# Shaping a nanobody against a DUF3499 domain-containing protein

A surface that mixes aromatic rings with charged groups sets a binder two chemical tasks. The rings offer area to bury against a well-fitting partner, while charged and polar groups need replacements for the water they lose. The DUF3499 domain-containing protein presents such a site, and the binder here is a 120-residue nanobody. All structures and binding effects described below come from computation, and none has been measured in the laboratory.

Target sequence: MQTARLCSRQTCQREATVTLHYSYADSTALIDALSEFREPHAYDLCDEHAARLTAPKGWQVVYKVPVQDTTES

Starting nanobody: QVQLQESGGGLVQAGGSLRLSCAASGSTSSIRIMGWYRQAPGKQRELLASIDDGGGAIYADSVKDRFTISRDNAKNTVYLQINSLKPEDTAVYYCNSLGFDDLYKLDEYWGQGTQVTVSS

Backbone model:
Amino acid sequence: MQTARLCSRQTCQREATVTLHYSYADSTALIDALSEFREPHAYDLCDEHAARLTAPKGWQVVYKVPVQDTTES
Amino acid sequence: QVQLQESGGGLVQAGGSLRLSCAASGSTSSIRIMGWYRQAPGKQRELLASIDDGGGAIYADSVKDRFTISRDNAKNTVYLQINSLKPEDTAVYYCNSLGFDDLYKLDEYWGQGTQVTVSS
Repeated sequence: MQTARLCSRQTCQREATVTLHYSYADSTALIDALSEFREPHAYDLCDEHAARLTAPKGWQVVYKVPVQDTTES
Repeated sequence: QVQLQESGGGLVQAGGSLRLSCAASGSTSSIRIMGWYRQAPGKQRELLASIDDGGGAIYADSVKDRFTISRDNAKNTVYLQINSLKPEDTAVYYCNSLGFDDLYKLDEYWGQGTQVTVSS
């Protein structure tokens, strides 16, 4: 049985779809495609947590890939 | 809620070393990354190093040869070893933390800073 990559929020069991990167240099929480390699300061997130993420004052959330909490048919 | 307390600053001669400490208290299990900044008078605040809860560390190019960030999980404390100090390193050094206090909210906390003064 293959274990899927899971959202890194402590209580979340949803499959991860993106990787959050903390960039201190840019004060940016950067959301990008799932990383191929493990990197420092990077955490996998599901669509819900990526879409709803809020940043502290002076930081921004930047999406390099689309993230939607809903599926359109 | 997270509180950060820096210590270890002071007056040191050029060529010397200091070890700065940042002790975290409160909701420390929510912390993901801690970092060190400095700000000299008349200059912009500068990121020096950051370390995550998995031990991964990132350094600014300007200091990567002389500064080392580390953490002591038992004490919830992050250290910055600053070696081969120069008068240009004179600044207030600030500890910073990032973590999740809420399900979706990334929170940032700062210490009050510790003065490092390097004499020639």

Residues are numbered sequentially along each chain, without an antibody numbering scheme. Target residues are labelled as such, and all others belong to the nanobody. Each mutant is built on, and compared with, the best design so far.

## I33L

I33, in CDR1, rests against target Y22, Y24 and H41, and its backbone hydrogen-bonds to target Y24. The change to leucine is predicted to be neutral and is not kept. Leucine touches the same rings and adds target Y43, but the backbone bond is lost. The two isomers appear to fill this aromatic patch about equally well.

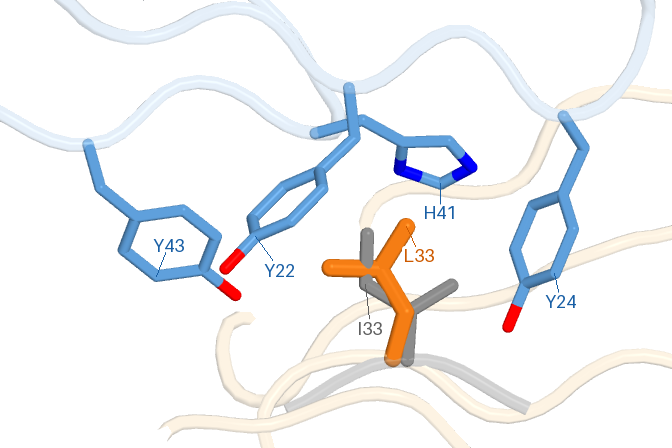
I33L beside target Y22, Y24, H41 and Y43, with the old side chain gray, the new one orange and target residues blue. Here and below, any dashes link polar atoms that lie close in one sampled model; the discussion ignores those that don't recur across predictions.

## I33Y + S50N

This mutant changes I33 together with S50 of CDR2, which lies against target Y24 and H41 and hydrogen-bonds to the histidine. The pair is predicted to impair binding. No reliable bound arrangement emerges, so new contacts cannot be described. Both replacements are larger and may crowd the same rings, although either could be responsible.

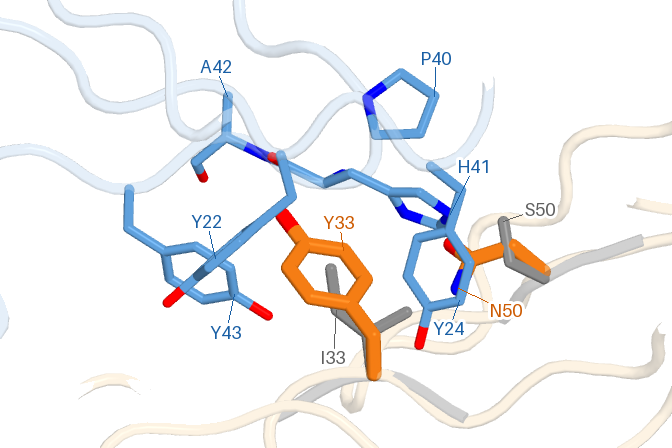
I33Y + S50N laid onto the earlier design's pose, near target Y22, Y24, H41 and Y43.

## S50V + L98F

S50 bonds to target H41, while L98 of CDR3 sits against target Y22, Y24 and W59. The mutant scores below the best design so far, and the model cannot place it with confidence. Valine has no hydroxyl to offer the histidine, and phenylalanine may be too bulky among the aromatic rings. Their effects cannot be separated.

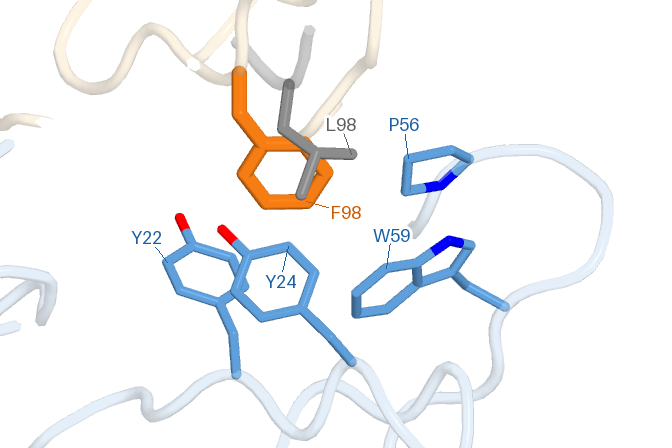
L98F with target Y22, Y24, P56 and W59.

## R32V + Y104R

R32 of CDR1 touches target Y43 and lies near the like charge of target R9. Y104 of CDR3 contacts target E48, H49 and R52, hydrogen-bonds to target E48 and R52, and pairs its backbone with that of target T54. Together the mutations are predicted to be deleterious.

V32 meets target Y22 and Y43, and R104 forms a salt bridge with target E48. However, the tyrosine's hydrogen bond to target R52 and the backbone pairing are gone. The ion pair may be poor compensation, especially with a positive charge now beside target R52, though R32V could also contribute.

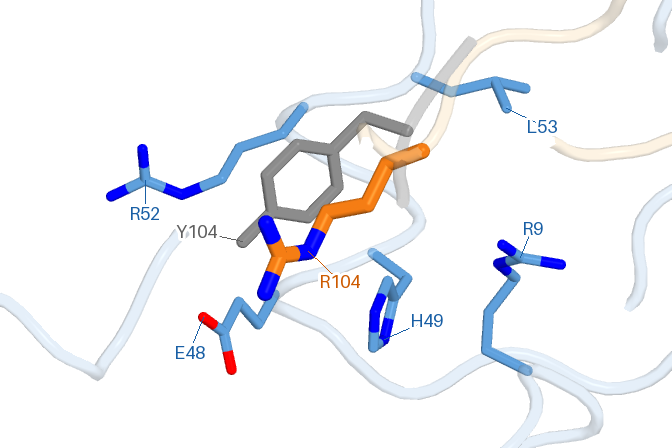
Y104R with target R9, E48, H49, R52 and L53.

## L106S

L106, in CDR3, lies against target Y22, L53 and P56 and shares a backbone hydrogen bond with target T54. Serine is predicted to be tolerated, without an advantage, so leucine stays. S106 preserves the backbone pairing, touches target A55 and P56, and adds hydrogen bonds to target Y22 and the target T54 backbone. These polar contacts plausibly offset the lost hydrophobic surface.

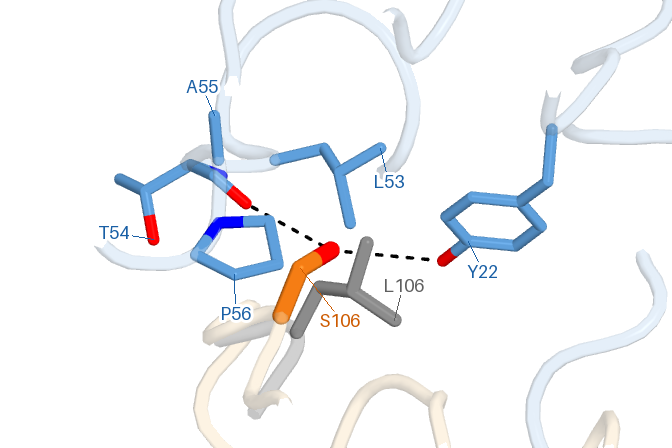
L106S with target Y22, L53, T54, A55 and P56.

## I58A + K105P

I58 of CDR2 covers target P40 and H41, whereas K105 of CDR3 only grazes target T54. This mutant comes out behind in the prediction. Alanine scarcely reaches target H41, and proline remains peripheral. Uncovering the target loop is a likely cost, but proline also constrains the CDR3 backbone, and the neighboring L103 loses its backbone bond to target R9.

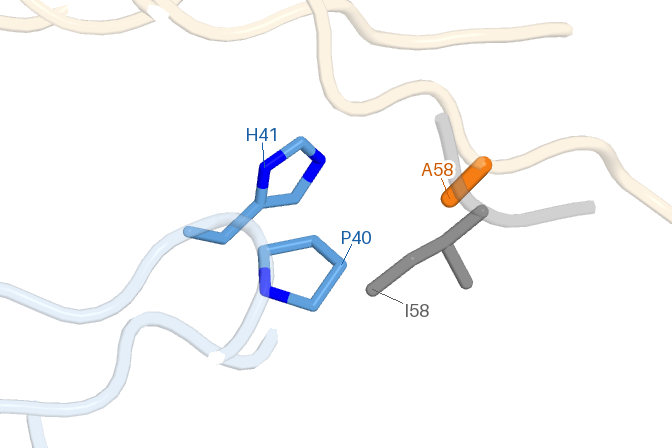
I58A with target P40 and H41.

## D53Y + L98R

D53 of CDR2 touches and hydrogen-bonds to target Y43, and L98 lies among target Y22, Y24 and W59. The combination is predicted to be severely damaging, and no dependable complex is obtained. Burying arginine's charge in a nonpolar space would be costly, and tyrosine is unlikely to reproduce aspartate's bonding geometry. Either may account for the result.

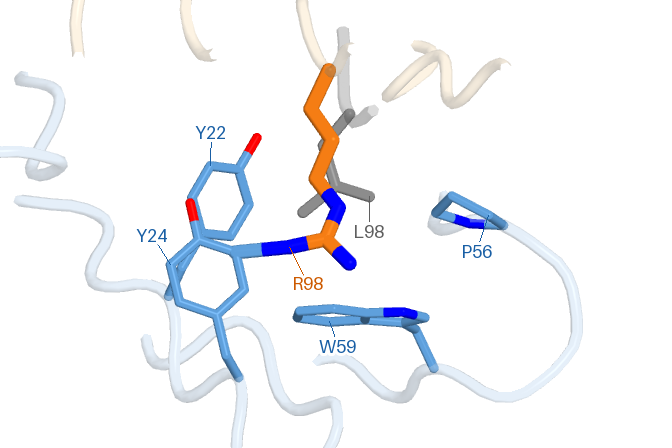
L98R with target Y22, Y24, P56 and W59.

## F100D

F100, in CDR3, leans on target R9 and L53. Aspartate is predicted to be beneficial, and this mutant becomes the best design so far. D100 forms a salt bridge with target R9 and hydrogen-bonds to target Q10 through both side chain and backbone. R32 also gains a bond to the target S8 backbone. A carboxylate probably suits this positive, polar loop better than a phenyl ring does.

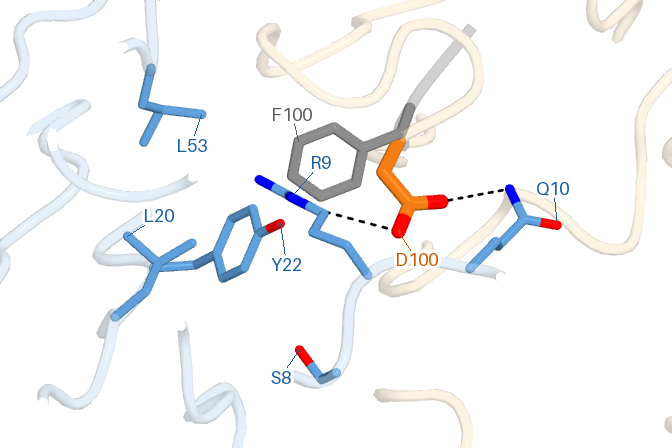
F100D with target S8, R9, Q10, Y22 and L53.

## L106I

With D100 in place, L106 contacts target Y22, P56 and W59 and retains its backbone pairing with target T54. The prediction puts isoleucine ahead, and it is carried forward. I106 keeps the pairing and trades target W59 for target L53, while the K105 backbone gains a bond to target R9. Isoleucine's branch near the backbone favors an extended chain and may seat this segment more snugly.

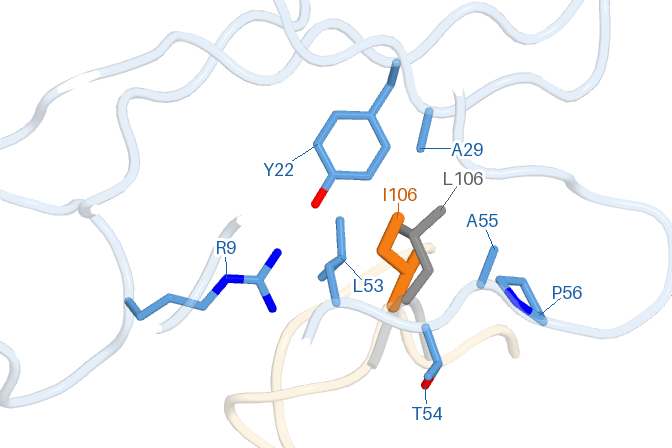
L106I with target Y22, L53, T54 and P56.

## L103D + K105R

In CDR3, L103 rests on target R9 and Q10, and the K105 backbone bonds to target R9. The double mutation is predicted to improve binding, and both changes are kept. The D103 backbone bonds to target R9 and H49, R105 maintains the lysine's backbone contact, and D102 regains a backbone bond to target R9. Extra negative charge near that arginine may help, or the loop may simply settle better. Neither mutation can be credited alone.

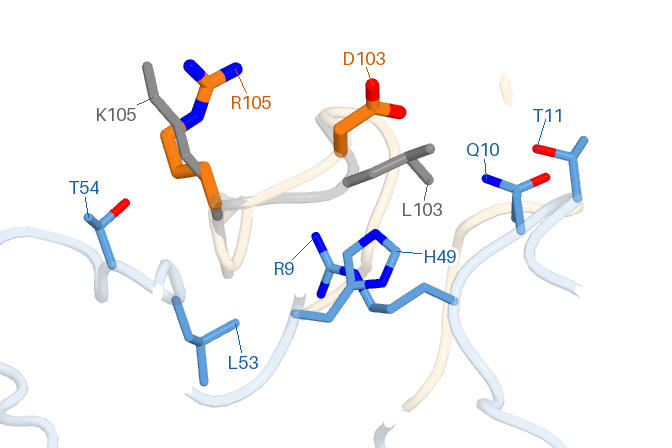
L103D + K105R with target R9, Q10, H49 and T54.

## G54Y

G54, in CDR2, makes only glancing contact with target R38. Tyrosine scores level with glycine in the prediction and is not adopted. Its ring lies against target R38 and Y43, and it hydrogen-bonds to the backbone of target E39 and A42. The contacts do not explain the lack of gain, a reminder that a larger interface need not be a better one.

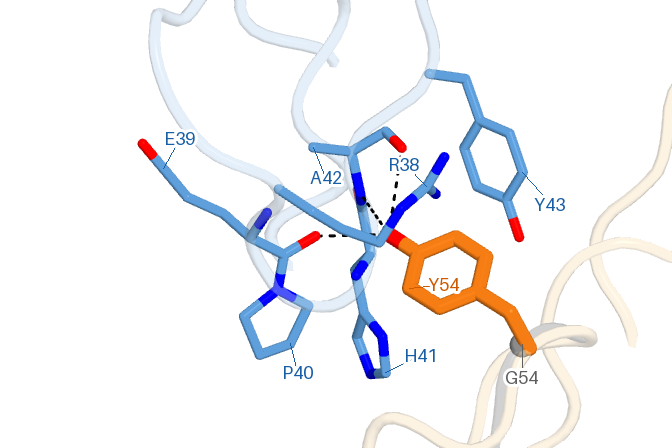
G54Y with target R38, E39, A42 and Y43.

## D103N + I106L

The D103 backbone bonds to target R9 and H49, while I106 sits against target Y22, L53 and P56. This mutant scores below its parent. N103 hardly engages its former partners, L106 exchanges target L53 for target A55, and D102 loses its bond to target R9. Restoring leucine undoes an earlier predicted gain, and removing the charge at 103 may loosen the loop further.

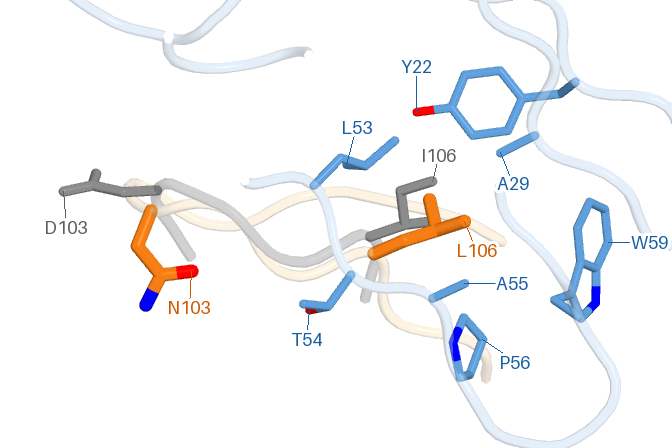
I106L, from the D103N + I106L mutant, with target Y22, L53, A55 and P56.

## S29T + I33L

S29 of CDR1 just brushes target Q10, and I33 now contacts target Y22, Y24, H41 and Y43. The pair is predicted to be advantageous and becomes the best design so far. T29 and L33 touch the same residues as their predecessors, while L47 gains contact with target A25 and N96 with target Y24. A subtle improvement in fit is possible. I33L alone was neutral in the starting design, so the gain could reflect S29T, the combination or the altered background.

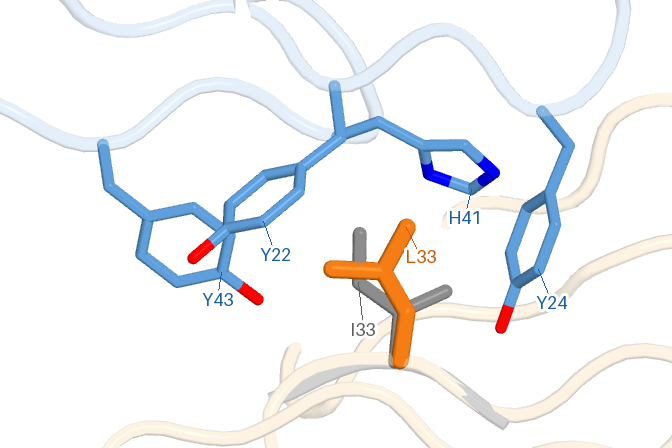
I33L, from the S29T + I33L mutant, with target Y22, Y24, H41 and Y43.

## S50G + N96I

S50 hydrogen-bonds to target H41, and N96 of CDR3 to target Y24. Both also lie against the target Y24 ring. Replacing them is predicted to impair binding greatly. G50 makes almost no contact, and I96 has no stable partner on the target. Framework Y37 loses target Y24, and D52 loses a bond to target H41. The small polar side chains probably help position both target rings, a role these replacements cannot fill.

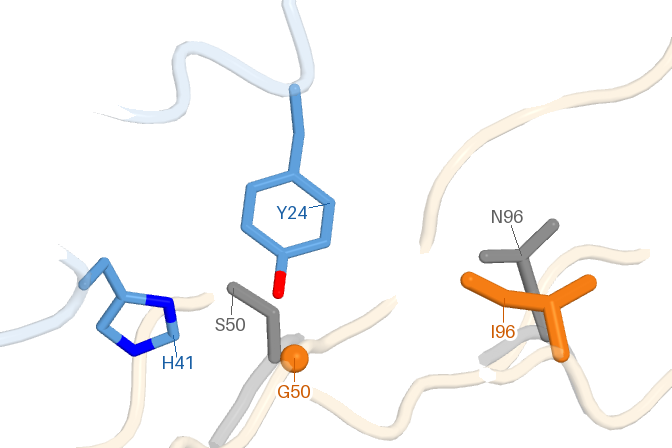
S50G + N96I with target Y24 and H41.

## R32L + D52G

R32 bonds to the target S8 backbone and lies against target Y43. D52 of CDR2 hydrogen-bonds to both the side chain and backbone of target H41. The mutant falls far behind in the prediction. L32 contacts target Y22 and Y43 but loses the bond to target S8, and G52 gives up the bonds to the histidine. Losing aspartate's grip is a plausible cause, although the other mutant with a nonpolar residue at 32 also fell behind.

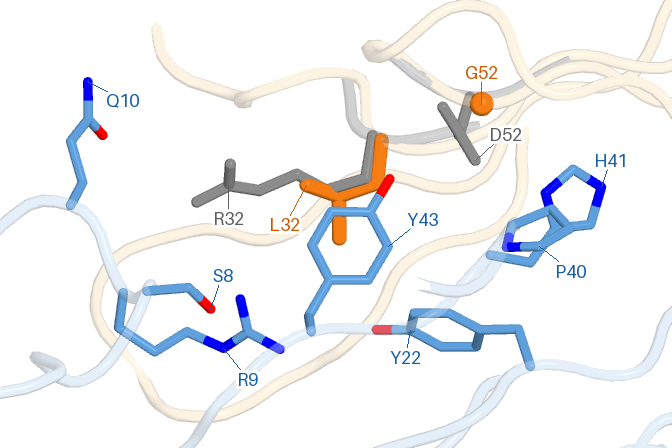
R32L + D52G with target S8, Y22, H41 and Y43.

## I51P + E108I

I51 of CDR2 has only marginal contact with target H41, and E108 of CDR3 rests on target P56. The predicted effect is strongly deleterious, with no trustworthy binding pose. Proline removes a backbone hydrogen-bond donor between S50 and D52 and could distort the strand that presents them to target H41. The loss of glutamate may matter as well.

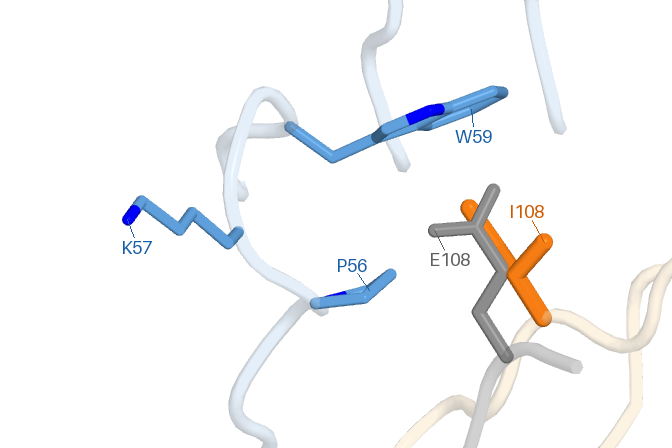
E108I with target P56, K57 and W59.

## D103F + E108W

The D103 backbone bonds to target R9 and H49, and E108 touches target P56. With aromatic residues at both positions, the mutant scores far below the best design so far. W108 reaches target W59 as well as P56, but F103 loses the bond to target H49. D100 loses its bond to target Q10, despite regaining a salt bridge with target R9, and D102 loses its backbone bond to that arginine. The added ring contact apparently cannot repay a disturbed polar network and the removal of negative charge.

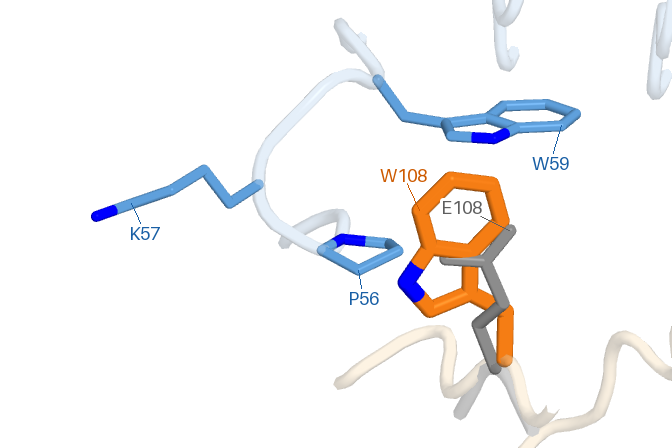
E108W with target P56, K57 and W59.

## S29T + I33L + F100D + L103D + K105R + L106I

The best design overall carries these mutations. It scores far above the starting nanobody in the prediction, and its interface is modelled with confidence.

Final nanobody: QVQLQESGGGLVQAGGSLRLSCAASGSTTSIRLMGWYRQAPGKQRELLASIDDGGGAIYADSVKDRFTISRDNAKNTVYLQINSLKPEDTAVYYCNSLGDDDDYRIDEYWGQGTQVTVSS

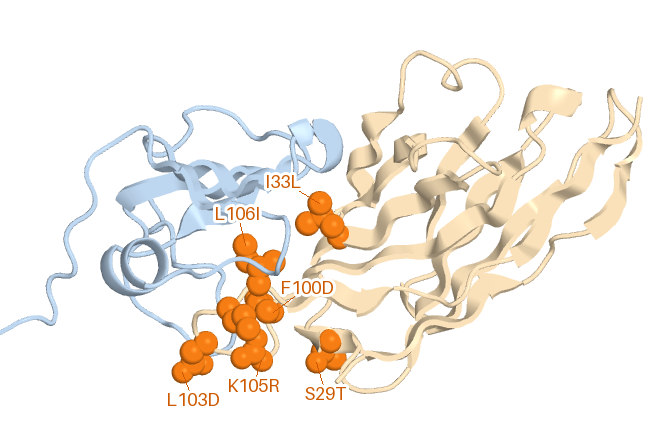
The whole final complex, with the target pale blue, the nanobody pale orange and side chains that differ from the start as orange spheres.

## What the predictions favor at this site

Around target Y22, Y24, H41 and W59, the predictions favor medium-sized aliphatic side chains at nanobody positions 33, 58 and 98, alongside the small polar S50, D52 and N96. R32 and D53 engage target Y43. The evidence for keeping most of these comes from paired mutations, so individual contributions remain uncertain.

Near target R9 and Q10, the predictions favor aspartate at 100 and, less certainly, at 103, with the CDR3 backbone bonding to the arginine. The salt bridge from D100 is absent in the final model and present in several lower-scoring mutants, so the wider hydrogen-bond network seems the better guide. Along target E48 to P56, the favored arrangement is tyrosine at 104 and isoleucine at 106, both pairing their backbones with target T54.

The changes to avoid are those seen in mutants predicted to bind less well: bulk or charge in the aromatic patch, loss of the polar partners of target Y24 and H41, proline at 51 or 105, and large hydrophobic residues in place of D103 or E108.